# Design review: a minibinder against a bacterial Activator of Hsp90 ATPase 1 family protein

A loop phenylalanine on the target marked this site, adjoining a glycine-rich stretch of helix whose backbone lay open to binder side chains. The target was a bacterial Activator of Hsp90 ATPase 1 family protein, and the binder was a three-helix design of 63 residues.

Target sequence: MNLDQFKPKTVYVTYIAATPEKVWHALTTGDVTKQFFFGRRVEIELQPGGTFRFWQPDGTLDVEGKVIVCDSPRKLAVTWRVMCHEEMRKLPECLVTYQIDDLGKVVRLTMTEAHQIELPEKMLEGGRRGWPVILNNLKTLLETGSPLPPFDFMSEAKPALDEMKEAARKLTSDV

Starting binder sequence: MLSEEQRESLFSFAIRELRRIARGEDPPTDFFAIVNFAYYAQYFAEQGSPKTREEFREVAKEL

The predicted pose of the binder on its target:
């Protein structure tokens, strides 16, 4: 694995009133990830070279990768390949890193998604919109006992669909 | 940079989902599926080849 090819494209920093051990446990336990990670259950062998998977609520394979760094409770890095769509399986895997910094009564959690290829900015929007939901769900879950209330996911897609329809209209005008 | 094969795969994903919706099938319920197909569709409608953009134009008429 050539880690030098992974370039950070998405970085989020979240402050959580929790212990590093509780944050680590939440990130690595399927019964907890299902509550904050869009219903997905993690399955992970917590050692370098271990397998890493996410399972969708219906039991289909969502993500598969390998553990690269496992320094509990401070740092977890995994390779990450989307498996739930045949089209997505053809993309090179990315690297997801969680850095958990103990500030005393607060943890600073830094999530980095790094890619081996240059993706158009629009194709990064899924992660850029999804990771903040996941991280805020995690924070709210650990601080209050429940994740954020549910909301309409189509509201996140509507602007892109509207612009897609407008672009299709302009194709006629450009000719 | 995406290879041509990778671009074709992402295009196929986006247009397949739009065609499902045009046929009256329910949209995806998964956050990433919803957001990715929509933003990929926007990208290809704006930045795709003339042939690619025409395919999105045809599907858009059915929505």
């Amino acid at each position: 694995m050539n880690l030098d090819q992974f370039k950070p494209k998405t970085v989020y920093v979240t402050y959580i009133a929790a212990t590093p051990e509780k944050v680590w446990h939440a990130l690595t336990t399927g019964d907890v990830t299902k509550q904050f990670f869009f219903g997905r259950r993690v399955e992970i062998e917590l050692q370098p070279g271990g397998t890493f998977r996410f399972w969708q609520p219906d039991g289909t394979l969502d993500v598969e990768g390998k553990v690269i760094v496992c320094d509990s409770p401070r740092k977890l890095a995994v390779t990450w390949r989307v498996m739930c769509h045949e089209e997505m399986r053809k993309l090179p895997e990315c690297l997801v890193t969680y850095q958990i910094d103990d500030l005393g009564k607060v943890v600073r959690l830094t999530m980095t998604e790094a890619h081996q290829i240059e993706l158009p900015e629009k194709m990064l929007e899924g992660g850029r919109r999804g990771w903040p939901v996941i991280l805020n769900n995690l924070k709210t879950l650990l601080e209050t006992g429940s994740p954020l209330p549910p909301f309409d996911f189509m509201s996140e897609a509507k602007p892109a669909l509207d612009e897609m329809k407008e672009a299709a209209r302009k194709l006629t005008s450009d000719v | 940079m995406l290879s041509e094969e990778q671009r074709e795969s992402l295009f196929s994903f986006a247009i397949r989902e739009l065609r499902r919706i045009a046929r009256g099938e329910d949209p995806p319920t998964d956050f990433f599926a919803i957001v990715n197909f929509a933003y990929y569709a926007q990208y290809f409608a704006e930045q795709g080849s003339p042939k690619t953009r025409e395919e999105f134009r045809e599907v858009a008429k059915e929505l």

All structures and binding changes came from computational prediction rather than measurement. Each mutant was compared with the parent sequence, meaning the best binder design up to that point.

## 1. Val35→Ala

Predicted binding strength for the Val35→Ala mutant was lower than for the parent sequence. In the binder's second helix, valine had rested against target Gly126, whereas alanine only grazed target Arg129 and Ala160. Because glycine has no side chain, the binder probably needed to supply the bulk here. Valine stayed.

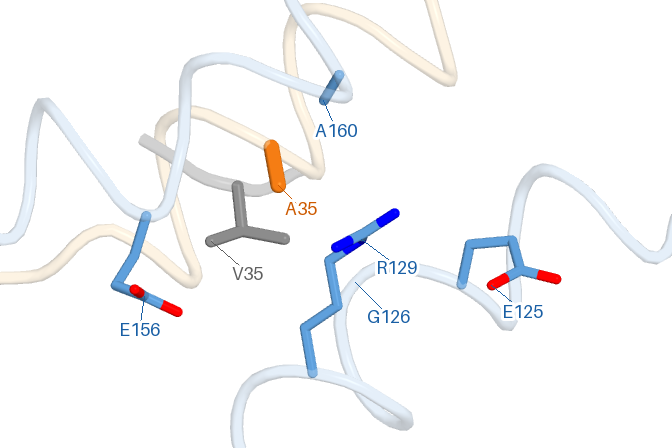
Val35→Ala, with the old side chain in gray, the new one in orange, and target residues including Gly126, Arg129 and Ala160 in blue. The close-ups each come from a single predicted structure, whose polar contacts are dashed; the text goes by what most predictions agree on, which may be fewer bonds.

## 2. Leu2→Ala

With Leu2→Ala, the binder was predicted to bind far less tightly. Leucine, in the N-terminal loop, had lain against target Leu119 and Met123. The mutant could not be placed reliably on the target and was dropped, suggesting that this hydrophobic patch anchored the start of the binder.

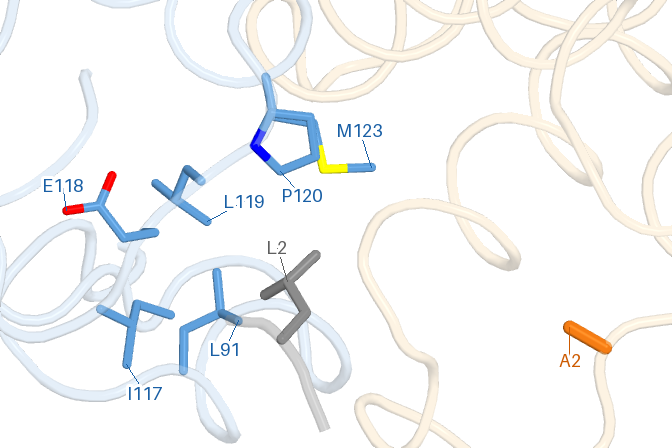
Leu2→Ala superimposed on the parent's pose, near target Leu91, Ile117, Leu119 and Met123.

## 3. Glu5→Pro, Ala41→Arg and Leu63→Met

The binder bearing Glu5→Pro, Ala41→Arg and Leu63→Met was modelled as engaging the target far less tightly than the parent sequence. Binder Glu5 and Ala41, both helical, had brushed target Lys90 and Met164 respectively, while the terminal Leu63 met target Lys165. No dependable pose emerged. Proline may have disturbed the first helix, or arginine crowded the interface, but the effects were inseparable. None was kept.

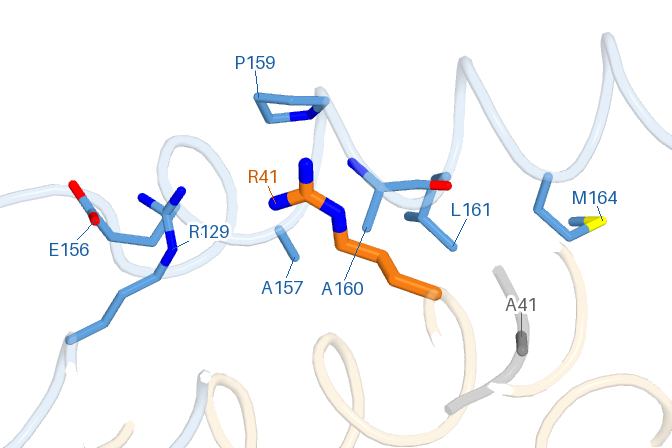
Ala41→Arg superimposed on the parent's pose, near target Ala160, Leu161 and Met164.

## 4. Phe37→Ser and Phe56→Tyr

Computed binding strength with Phe37→Ser and Phe56→Tyr was about level with the parent sequence, which was retained. Serine in the second helix gave up phenylalanine's contact with target Leu161. In the third helix, tyrosine turned a glancing contact into packing against target Met164, Ala168 and Leu171, and hydrogen-bonded to the Met164 backbone. Gain and loss may have cancelled, or neither mattered much.

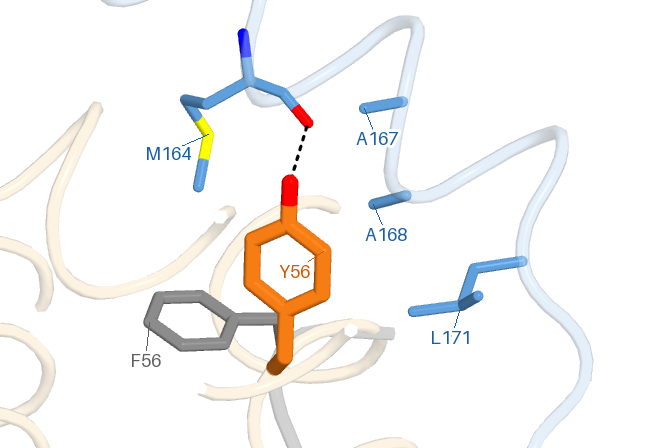
Phe56→Tyr beside target Met164, Ala167, Ala168 and Leu171.

## 5. Met1→Gln, Arg16→Glu and Ala45→Leu

With Met1→Gln, Arg16→Glu and Ala45→Leu, the binder was expected to bind far less tightly, and the set was discarded. Binder position 1 remained peripheral, and position 45 exchanged target Met164 for Ala167, Ala168 and Leu171. In the first helix, Arg16 had formed a salt bridge with target Glu87, which glutamate could not replace. That charge reversal plausibly contributed, though it was not isolated.

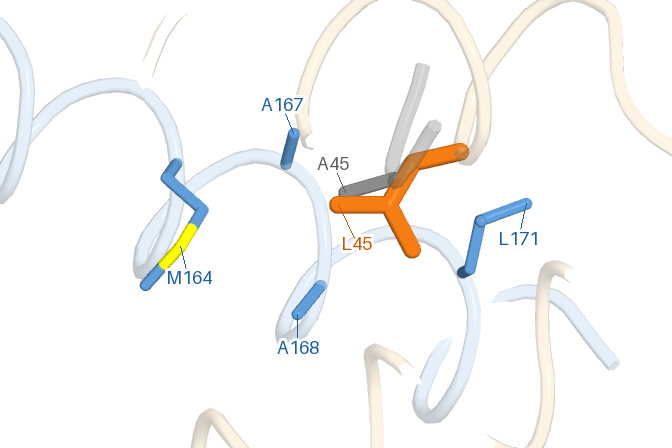
Ala45→Leu beside target Met164, Ala167, Ala168 and Leu171.

## 6. Ala41→Phe

The binder bearing Ala41→Phe was predicted to engage the target far less tightly than the parent sequence. The ring pressed against target Met164, which alanine had only skimmed, so the contacts did not explain the drop. This second-helix position may have had little room for bulk. Alanine remained.

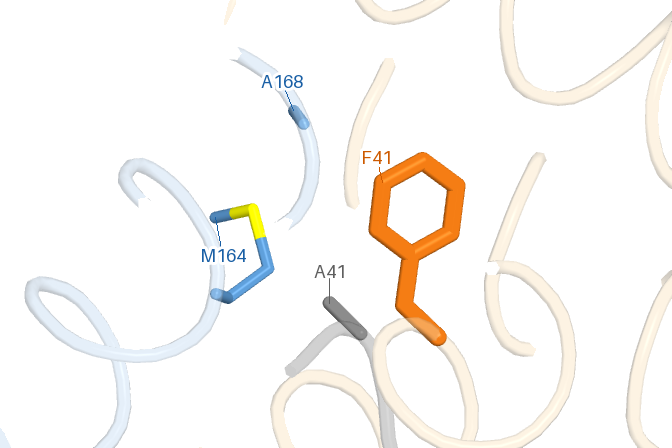
Ala41→Phe with target Met164 and Ala168.

## 7. Ala60→Leu

Modelled binding strength for Ala60→Leu was far lower than for the parent sequence, and it was rejected. Alanine in the third helix had lightly touched target Met164 and Ala168; leucine settled against Met164 and Lys165. Meanwhile, the binder's first helix lost contacts with target Glu87, Leu91 and Met123, suggesting that the extra volume shifted the whole binder.

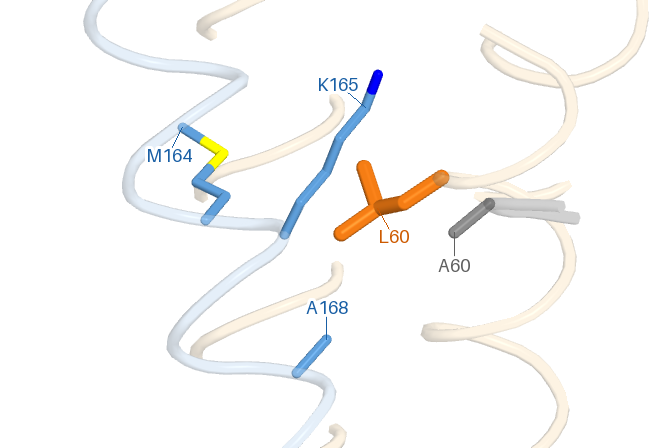
Ala60→Leu near target Met164, Lys165 and Ala168, with the parent superimposed on the mutant's pose.

## 8. Ser9→Pro

With Ser9→Pro, the binder was computed to bind about as tightly as before. Serine had contacted target Glu87, and proline added Lys90 and Leu91. Proline often strains helices, yet the first helix apparently tolerated it here. The wider contact brought no clear benefit, so serine stayed.

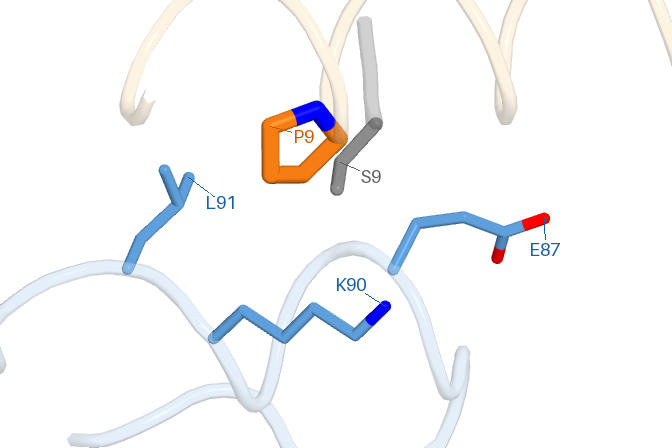
Ser9→Pro beside target Glu87, Lys90 and Leu91.

## 9. Asp30→Asn

The binder bearing Asp30→Asn was predicted to engage the target more tightly, and became the parent sequence. In the loop before the second helix, aspartate had formed a salt bridge with target Arg40; neutral asparagine merely brushed target Phe38, Arg40 and Phe153. Nearby, binder Phe32 gained target Gly127 and Trp131, and binder Ile34 gained Leu161, although some contacts elsewhere lapsed. Releasing the salt bridge may have let the helix seat more favorably.

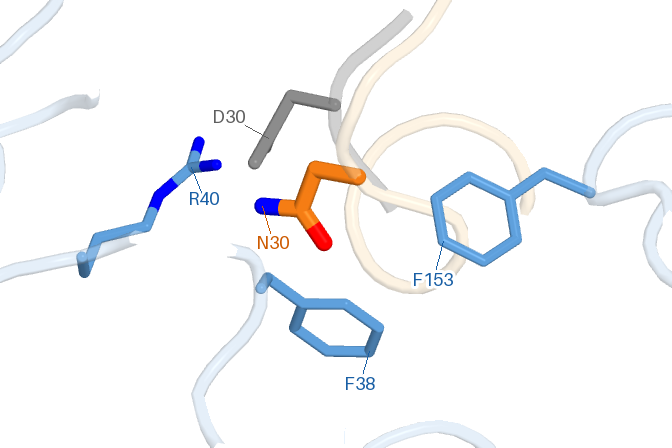
Asp30→Asn with target Phe38, Arg40 and Phe153.

## 10. Phe31→Pro and Gln42→Ile

Expected binding strength with Phe31→Pro and Gln42→Ile was roughly level with the parent sequence, so neither was adopted. At the start of the second helix, proline kept target Phe38 and Phe153 but lost the ring's reach to Arg129, Gly130, Glu156 and Ala157. Isoleucine added target Glu163 to glutamine's partners, Met164 and Ala167. Binder Phe32 picked up target Arg129 and Val133, perhaps compensating for the missing ring.

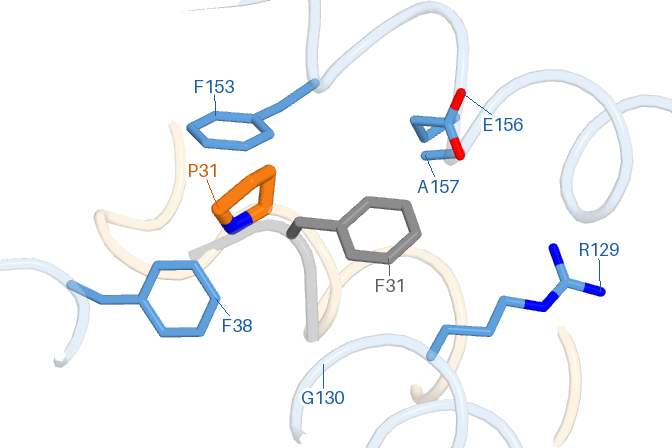
Phe31→Pro among target Phe38, Arg129, Gly130, Phe153 and Glu156.

## 11. Tyr39→Phe and Tyr43→Met

With Tyr39→Phe and Tyr43→Met, both in the second helix, the binder was modelled as binding about as tightly. Phenylalanine preserved tyrosine's packing but lost its hydrogen bonds to target Arg129 and Glu163. Methionine kept target Pro120 and added Lys122 and Met123. Those hydrogen bonds seemed either dispensable or offset by the new packing. The parent sequence stood.

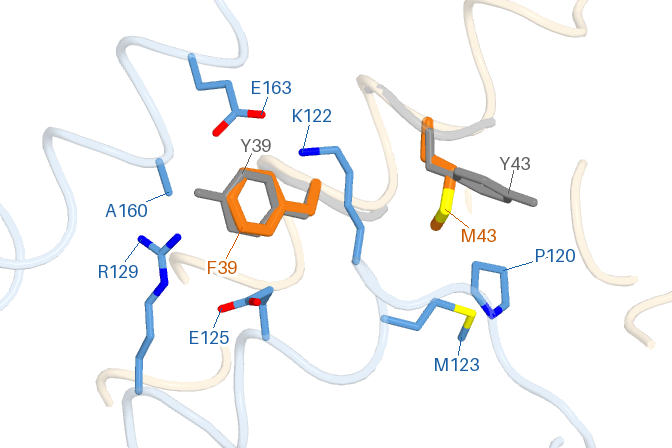
Tyr39→Phe and Tyr43→Met near target Pro120, Lys122, Met123, Arg129 and Glu163.

## 12. Phe32→Tyr

The binder bearing Phe32→Tyr was computed to engage the target more tightly than the parent sequence, and the mutation was carried forward. Early in the second helix, the ring still lay against target Phe38, Gly126 and Gly130, but left Gly127 and Trp131. A flat ring suits exposed glycine backbone, though both residues offered that. No new hydrogen bond appeared, leaving the gain unexplained.

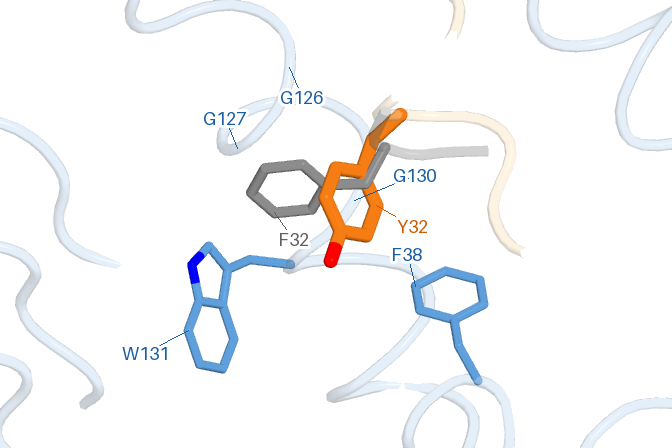
Phe32→Tyr with target Phe38, Gly126, Gly127, Gly130 and Trp131.

## 13. Arg16→Lys

Predicted binding strength for Arg16→Lys was lower than for the parent sequence. Despite keeping the positive charge, lysine lost the salt bridge to target Glu87 and found no lasting partner. Arginine's longer reach and forked guanidinium group probably mattered, and it was retained.

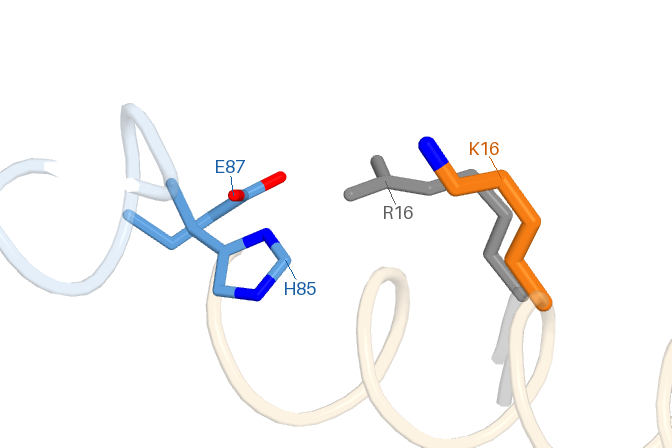
Arg16→Lys near target His85 and Glu87.

## 14. Arg7→Tyr, Asn30→Asp and Tyr32→Pro

With Arg7→Tyr, Asn30→Asp and Tyr32→Pro, the binder was expected to bind less tightly, and none was kept. Binder position 7, previously without a stable partner, grazed target Pro120 and Met123. Aspartate restored the salt bridge to target Arg40, and proline touched the same residues as tyrosine had. Two favorable mutations had been undone together, so either could have accounted for the decline.

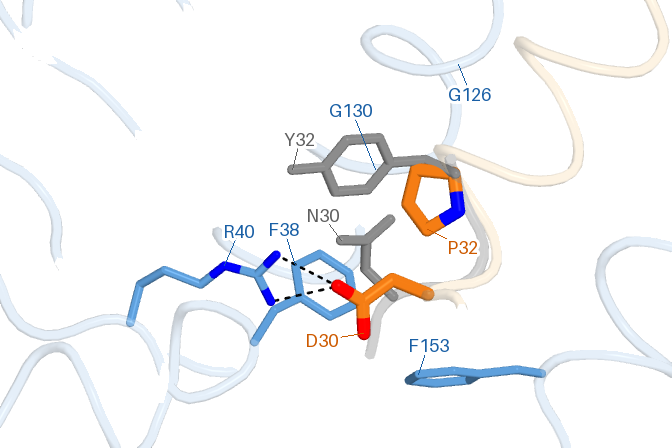
Tyr32→Pro and Asn30→Asp with target Phe38, Arg40, Gly126, Gly130 and Phe153.

## 15. Tyr39→Asn, Phe56→Leu and Leu63→Phe

The binder bearing Tyr39→Asn, Phe56→Leu and Leu63→Phe was modelled as engaging the target more tightly, and became the parent sequence. Asparagine traded tyrosine's broad packing and hydrogen bonds with target Arg129 and Glu163 for hydrogen bonds with Glu125 and Lys122, including the lysine's backbone. Binder Leu56 kept target Met164 and Ala168 but released Leu171. The terminal residue moved its packing from target Met164 to Leu161. A compact amide may have suited the charged patch, but no mutation could be credited alone.

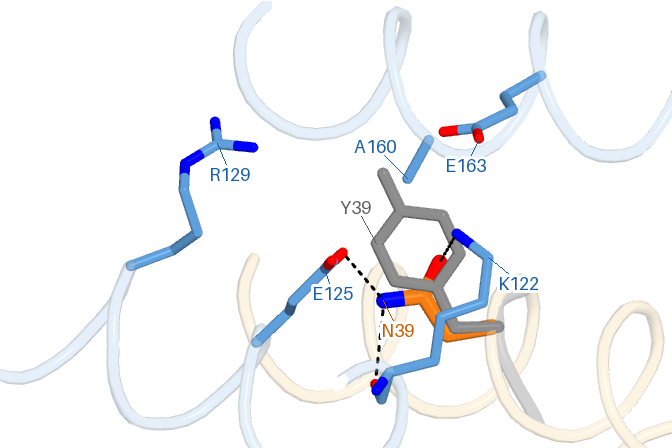
Tyr39→Asn among target Lys122, Glu125, Arg129, Ala160 and Glu163.

## 16. Phe13→Leu and Val35→Ile

Computed binding strength with Phe13→Leu and Val35→Ile was higher than for the parent sequence, and both were carried forward. Leucine in the first helix preserved the contacts with target His85, Glu87 and Met88. Isoleucine kept target Gly126, Ala157 and Ala160 and also reached Glu125 and Arg129. Better filling of this space would fit the earlier loss with alanine, although leucine may have contributed too.

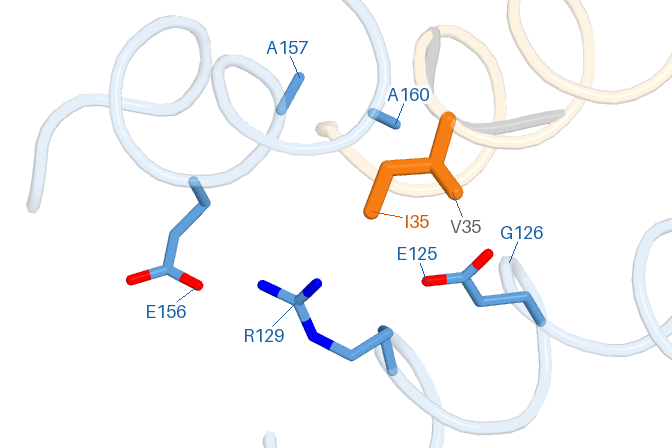
Val35→Ile among target Glu125, Gly126, Arg129, Ala157 and Ala160.

## 17. Ser9→Asn, Gln42→Glu and Ala60→Asp

With Ser9→Asn, Gln42→Glu and Ala60→Asp, the binder was predicted to bind far less tightly, and the set was dropped. Asparagine still met target Glu87. Glutamate gained a salt bridge with target Lys122 but sat near the like-charged Glu163. Aspartate added target Ala168 to alanine's Lys165 contact, while binder Phe63 lost its backbone hydrogen bond to that lysine. Charge repulsion or crowding at position 60 were plausible causes, neither isolated.

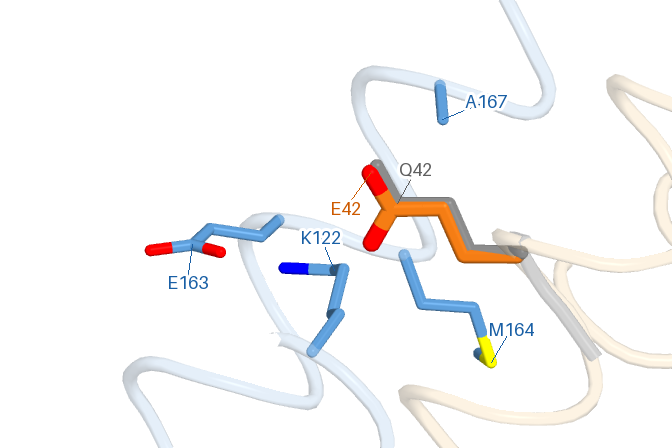
Gln42→Glu beside target Lys122, Glu163, Met164 and Ala167.

## The resulting design and the target's preferences

Mutant 16 was the best overall: MLSEEQRESLFSLAIRELRRIARGEDPPTNFYAIINFANYAQYFAEQGSPKTREELREVAKEF

It carried Phe13→Leu, Asp30→Asn, Phe32→Tyr, Val35→Ile, Tyr39→Asn, Phe56→Leu and Leu63→Phe. Its predicted binding was far stronger than the starting design's, with a confidently modelled interface.

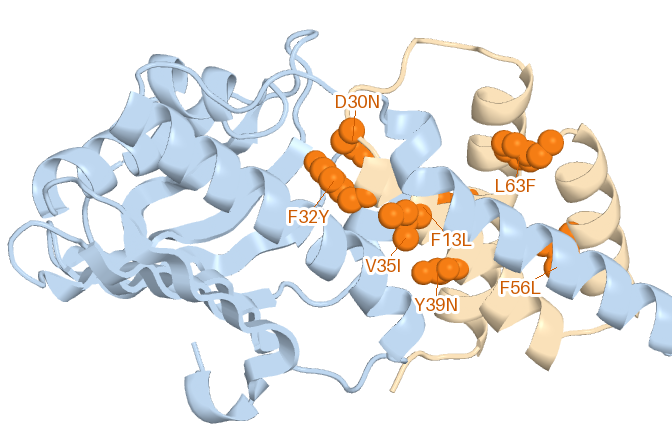
The final complex, with the target in pale blue, the binder in pale orange and the mutated side chains as orange spheres.

At the center, the predictions favored tyrosine at binder position 32 against target Phe38, Gly126 and Gly130, a branched hydrophobic residue at 35, and neutral asparagine over aspartate at 30. Toward the binder's N-terminus, they favored Leu2 on target Leu119 and Met123, and Arg16 paired with target Glu87. Binder Leu13, Ile35, Asn39, Leu56 and Phe63 were supported only in combinations, with Asn39 hydrogen-bonding to target Lys122 and Glu125, and the last two packing around target Met164.

The predictions disfavored alanine at binder positions 2 and 35, replacing Arg16, and adding bulk at Ala41 or Ala60. More tentatively, they argued against acidic residues at 42 and 60. Overall, they favored filling the space over the target's glycines while keeping those two binder alanines small beside its Met164 helix.